The target, enoyl-CoA hydratase from Corynebacterium: MAQVEVRIDGPLMCVTVNRHEARNALSARMCDDITAALNNADEQARGTAAIRAVLIRSVGTTFCAGADLGSTAQCDGVAEVTQSDFHDSLTSMLESVVSCGVPVIADIQGPVVGAGMQLALSCDLRLVHHAAWFKVPAASLGFALDGWTINRAQCLLGGGWARSIFLGGATLSAPQAVAAGFALEIADSDAAIAYAHRIAGMAPLALRQLKAALNSADSDYELRGEARDLFEQCWASGDAREGQLARKQKRDPVFTGR

The starting nanobody (VHH): EVQLVESGGGLVQPGGSLRLSCTTSTSSFRRYIMGWYRQAPGKQRELVASIYPGSYANYADSMKGRFTISRDNARNTVFLEMNNLTTEDTAVYYCNAGIREYGGPREDYWGQGTQVTVSS

Modelled complex:
């Protein structure tokens, strides 16, 4: 069964993440399939303007529980090699969403964790259901975050919420997401589909220009100096390995700062 | 800086087949849109096929059904399988690697090209 399904409904491409038995955790293959869908939408937008908006949604009760470390950790060395492949696939997916020549709307029916938050951040617009909430447990797991994720979160949530989530481990609720301007409104899937169709009815060249202009304004995201050095140190650290191992072993990690 | 090395060109009779290869020098091959372009004498360079990071492939209309693009991410290699060649397919074939990071400008890298000649 396809874990990423694509359906065309007139000018709307609906991308459905369908791995609900694993709470829609993203594998490298799922990221690649989403990338393929977004590249297809971009090609059709640039050519015939046949696709004018993309809706991303998930099946089940969880939007996306983050990265699928279980399916990629088949042997001890696999996590590092597969993690590199996964990071490339994840990055390509996020880049394809941001760079797509049409607006991308997320219909977020439930919890969003880790890489799922990065996917939600990459979308242009978000509608959330009452059951939605957002969490990025990077510090709790010993993981560093890339400059784009940090910058995008600050732009879409504001610095207060970004610090609360990344440093404080806060959970952002659906009402808080709306109050912060991160989500447009609390809605259901029918409302999200209707909204996506309204976007698809707008002038496609104007939407493409506005999205490109918004993206250009968000372009200063590269880590520099100490932040870049610490990013590299963090991923090479014993704590990063301990965080992954403890999660795999379903125990609390013991961090040393090294 | 991505370096691209094409191979597999040569002389082939009409109706014949060739397989082009292009090996790249990048550690993040999976992130690149890989493509094959061609340029016949006196003509502009034209897209033959491209293959996106998610393995979605796009073909110029005149090449559909005859040409197949594929990629081997483990070997940092993209292939073009060309079947039922005609003299109109005679051209220099170029490998391309393109990338666009978070809405930035597309960056393109090109190989030096490999000659394909279809003649009796």

The site was a mostly helical, acidic surface. The binder's CDR1 faced target Asp32, Asp85, Asp88 and Glu95, CDR2 lay along target Ala36 to Glu43, and CDR3 reached a hydrophobic patch of target Leu94, Val98, Trp148 and Tyr221. Numbering is sequential along each chain and follows no antibody scheme. All structures and changes in binding here were predicted, not measured.

The first design was S28G/Y56S/Y102S. Binder Ser28 had grazed target Asp88, Tyr56 had rested against target Ala36 and hydrogen-bonded to Asn40, and Tyr102 had covered the hydrophobic patch. The modelled interface was far less stable than the starting one. No reliable pose emerged, plausibly because serines could not replace two aromatic surfaces.

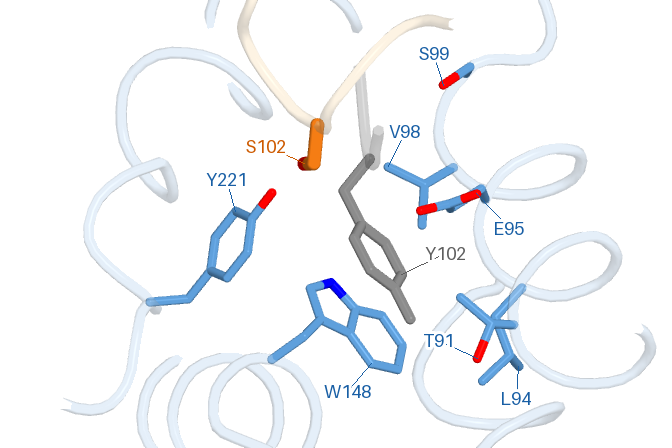
Y102S, overlaid on the starting pose near target Leu94, Val98, Trp148 and Tyr221, with the old side chain gray, the new one orange and target residues blue. Here and below, any dashes link polar atoms that lie close in one sampled model; the text follows the consensus of the predictions, so the two can differ.

Y56F/E101K removed the hydroxyl from binder Tyr56, near target Asn40, and reversed the charge of Glu101, which had pressed against target Glu95. Predicted binding improved, and this became the parent sequence. Phe56 contacted target Ala36, Asn39, Asn40 and Glu43, while the backbone of binder Pro53 gained a hydrogen bond to Asn39. Lys101 lay against target Glu95 without a salt bridge. Relief of charge repulsion, broader ring packing or both could explain the gain.

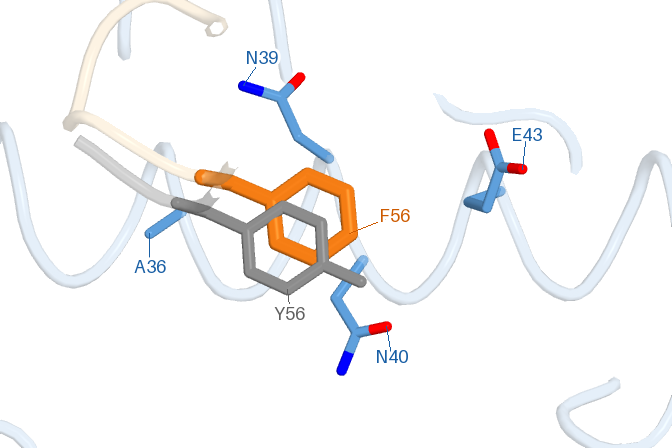
Y56F beside target Ala36, Asn39, Asn40 and Glu43.

R30K/R31N/Y102K changed the tyrosine on the patch and two salt-bridging binder residues: Arg30, paired with target Asp32 and Asp85, and Arg31, paired with target Glu95. The variant was dropped, with far worse predicted binding. It had no dependable placement. Asparagine cannot form a salt bridge and lysine probably suited the patch poorly, but the effects were not separated.

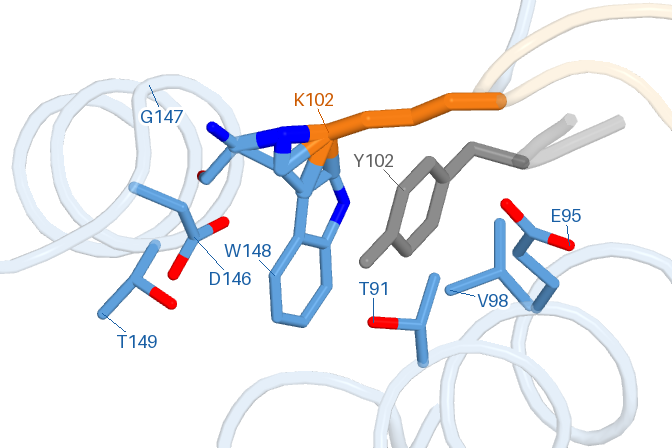
Y102K with target Glu95, Val98, Asp146 and Trp148.

S27G/G54P altered two light contacts, Ser27 with target Asp88 and Gly54 with target Asp32, Thr35 and Ala36. With these mutations applied, binding was expected to go down. Pro54 sat more snugly against the same residues and binder Arg100 gained contact with target Ser99, but Phe56 lost its packing against target Ala36 and Asn39. The rigid proline may have shifted CDR2.

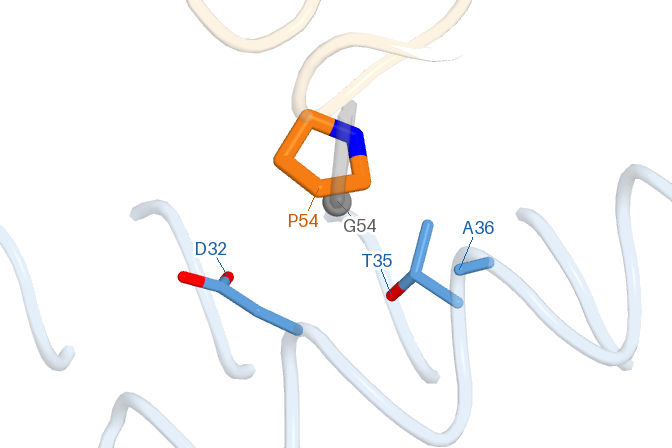
G54P beside target Asp32, Thr35 and Ala36.

S28Y/R31Y replaced Ser28, at the edge of target Asp88, and Arg31, which had leaned on target Asp88 and Thr91 while bridging to Glu95. Under these mutations, computed binding was much worse. The binder found no convincing pose, perhaps because bulky neutral rings could not substitute for a positive charge among acids.

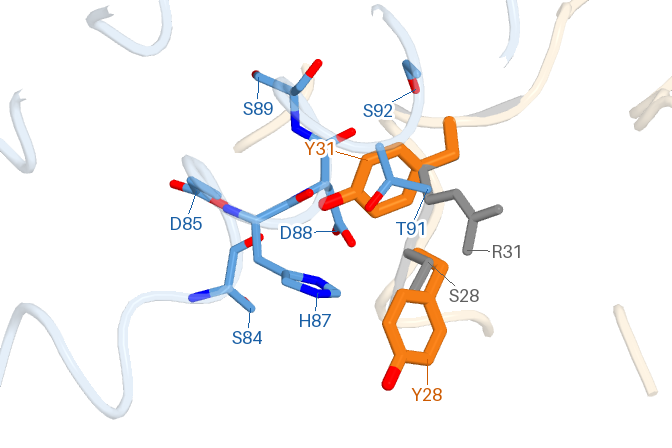
R31Y and S28Y, overlaid on the parent pose near target Asp85, Asp88, Thr91 and Ser92.

S28Q/R31K/G54K changed the same CDR1 pair along with Gly54, which had brushed target Asp32, Thr35 and Ala36. The resulting interface was predicted to be far less stable, and its geometry was uncertain. Lysine may have lacked the reach needed at position 31 or crowded the target helix at position 54.

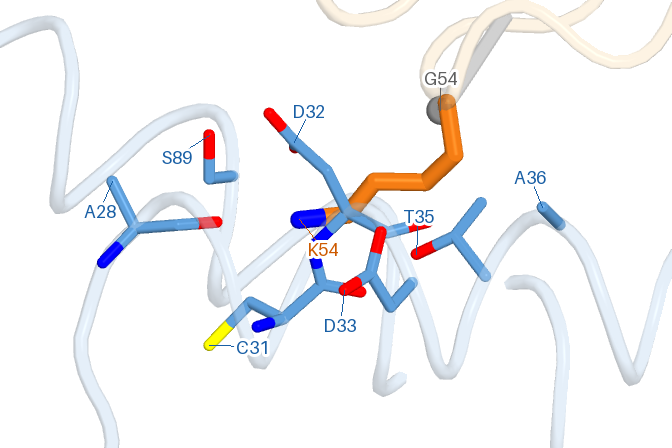
G54K, overlaid on the parent pose near target Asp32, Thr35 and Ala36.

In S28H/Y52N/P53T, the serine near target Asp88 changed together with two partners of target Asn39: the Tyr52 ring and the hydrogen-bonded Pro53. Predicted binding deteriorated sharply against the parent sequence. His28 gained a hydrogen bond to target Asp88, but Asn52 only skimmed target Asn39, Thr53 lost the backbone bond, and Phe56 also left Asn39. The loosening of CDR2 probably outweighed the new CDR1 contact.

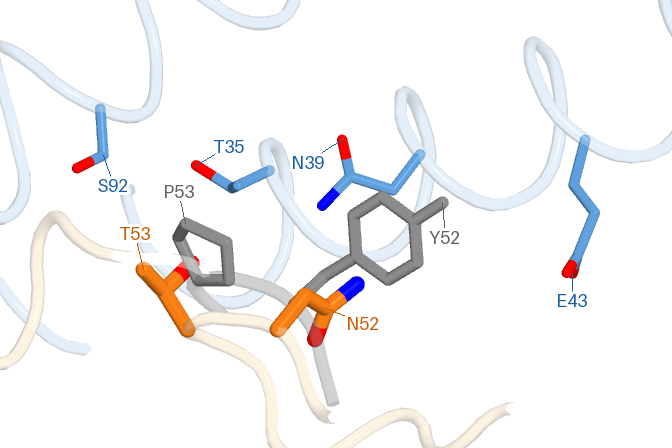
P53T and Y52N with target Thr35, Asn39, Glu43 and Ser92.

S28F/Y52Q/F56K replaced Ser28, near target Asp88, and both CDR2 rings, which had lain around target Asn39. This variant was predicted to bind far worse and was set aside. No trustworthy pose remained, suggesting that flexible polar chains were poor substitutes for rings on this helix, although Phe28 may have contributed.

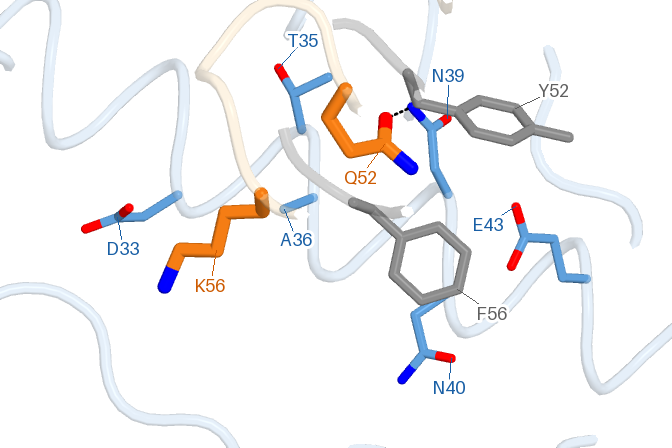
F56K and Y52Q with target Ala36, Asn39, Asn40 and Glu43.

R30P/R100H exchanged Arg30, which had bridged to target Asp32 and Asp85, and Arg100, which had sat near the like charge of target Arg46. With both applied, binding was expected to fall steeply. The binder could not be placed reliably. Losing the salt bridges and constraining CDR1 with proline plausibly cost more than any repulsion relieved.

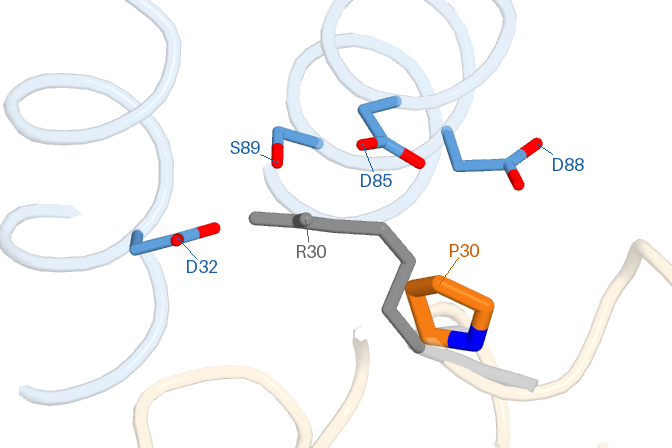
R30P, overlaid on the parent pose near target Asp32, Asp85, Asp88 and Ser89.

S28N/G103F altered Ser28, lightly touching target Asp88, and Gly103, whose backbone had hydrogen-bonded to target Ser99. Under this pair, modelled binding was far worse, with no settled pose. Position 103 may have lacked room for a ring or depended on glycine's backbone freedom.

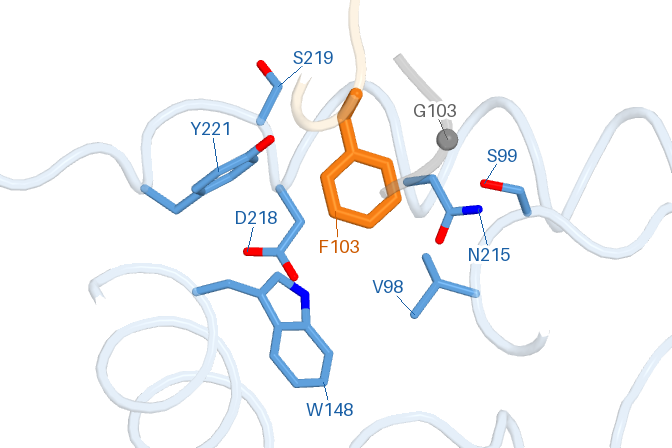
G103F, overlaid on the parent pose near target Val98, Ser99, Trp148, Asn215 and Tyr221.

R31N/K101S changed two neighbours of target Glu95, the salt-bridged Arg31 and the closely packed Lys101. The computed interface was much less stable. No credible arrangement emerged, possibly because the target's acids had lost two complementary charges at once.

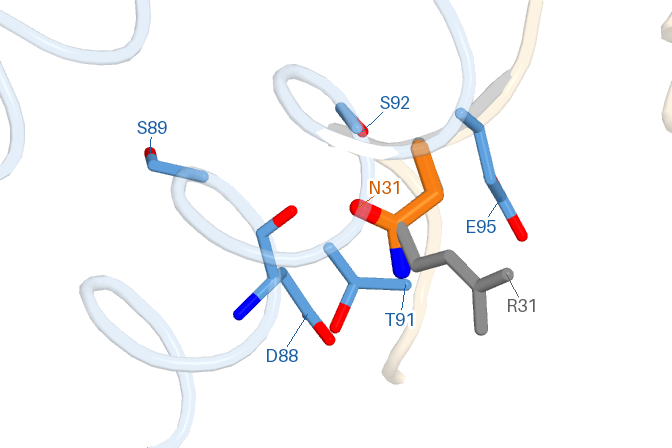
R31N, overlaid on the parent pose near target Asp88, Thr91 and Glu95.

S55N/A57I/N58K lay in CDR2, where Ser55 and Ala57 had made no lasting contact and Asn58 had just reached target Glu43. Predicted binding improved over the parent sequence, and all three mutations were carried forward. Lys58 settled against target Glu43 in a salt bridge, while Asn55 and Ile57 still had no steady partner. The new charge pair was a plausible cause, though it was never tested alone.

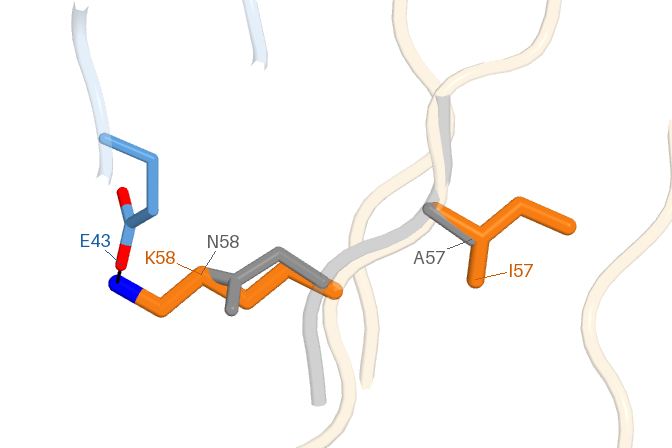
N58K and A57I with target Glu43.

R100L/Y102M replaced Arg100, by then resting on target Ser99 near Arg46, and Tyr102 on the hydrophobic patch. The variant was dropped, being predicted to bind worse than the new parent sequence. Leu100 only grazed target Glu95 and Ser99, whereas Met102 kept all the tyrosine's partners. Looser packing at 100 or the loss of a flat ring at 102 may have been responsible.

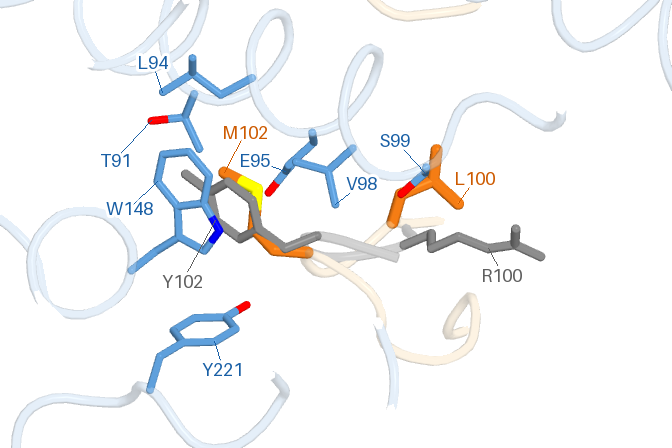
Y102M and R100L with target Leu94, Glu95, Val98, Ser99, Trp148 and Tyr221.

R31K/G103E changed Arg31, bridged to target Glu95, and Gly103, bonded to target Ser99. With these applied, binding was expected to drop greatly, and the pose was unresolved. Glutamate may have brought unwelcome bulk and charge to an acidic surface, while the shorter lysine may have missed Glu95.

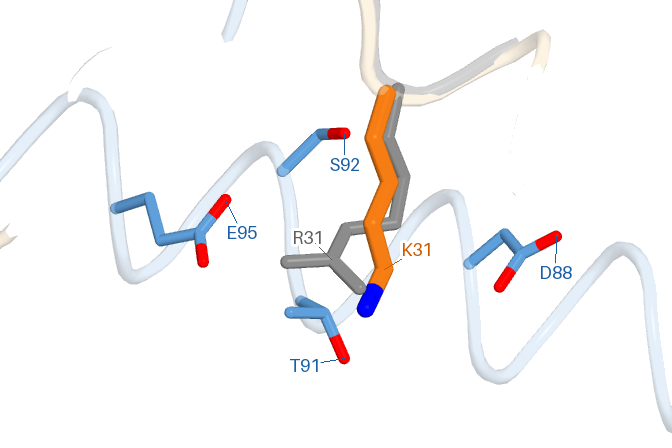
R31K, overlaid on the parent pose near target Asp88, Thr91, Ser92 and Glu95.

R31K/K58N/Y102I altered the residues bridging to target Glu95 and Glu43, plus the tyrosine on the patch. Under these mutations, predicted binding was worse. Lys31 kept only target Asp88, Asn58 hydrogen-bonded to target Glu43, and Ile102 held most of the patch but met target Tyr221 through a backbone hydrogen bond instead of packing. Binder Gly103 lost its bond to target Ser99. Arg100 now bridged to target Glu95 and Pro53 touched target Ser92, perhaps softening the losses. Lys31 was thus compatible with a defined pose, suggesting that its companion mutations had contributed to the larger earlier setbacks.

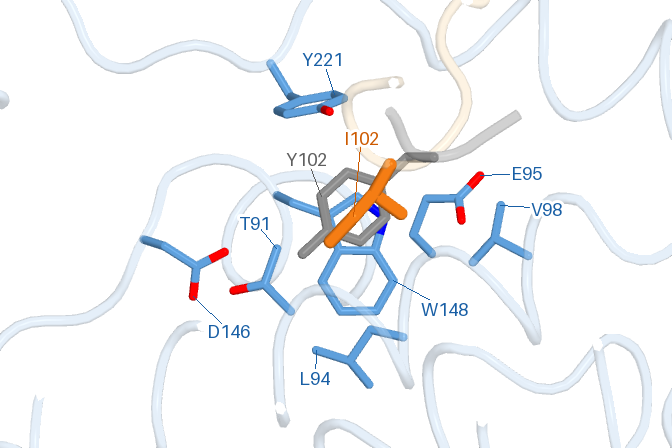
Y102I with target Leu94, Glu95, Val98, Trp148 and Tyr221.

The best design, Y56F/E101K combined with S55N/A57I/N58K, was predicted to bind far better than the start, with moderate confidence in its interface: EVQLVESGGGLVQPGGSLRLSCTTSTSSFRRYIMGWYRQAPGKQRELVASIYPGNFIKYADSMKGRFTISRDNARNTVFLEMNNLTTEDTAVYYCNAGIRKYGGPREDYWGQGTQVTVSS

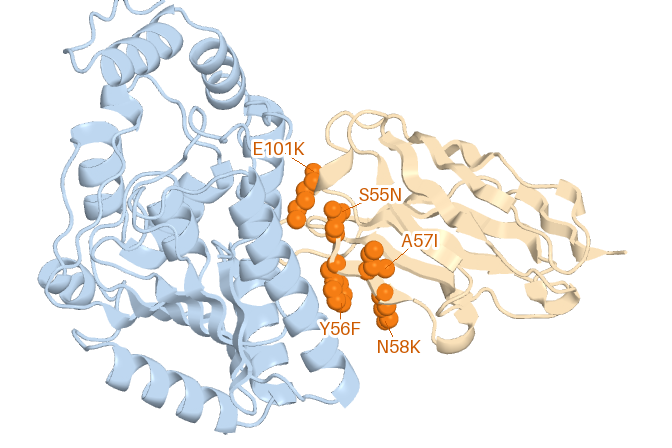
The final complex, with the target pale blue, the binder pale orange and the mutated side chains as orange spheres.

The predictions favored positive binder residues facing the target's acids: arginine at 30 for Asp32 and Asp85, arginine at 31 for Glu95, lysine at 58 for Glu43, and lysine rather than glutamate at 101. They also favored binder Tyr102 on the hydrophobic patch, Gly103 beside target Ser99, and Tyr52, Pro53 and Phe56 around target Asn39. Because every design combined mutations, these preferences remained inferences. The predictions argued against neutralizing the CDR1 arginines, replacing the interface rings with non-aromatic side chains, and adding bulk at binder Gly54 or Gly103.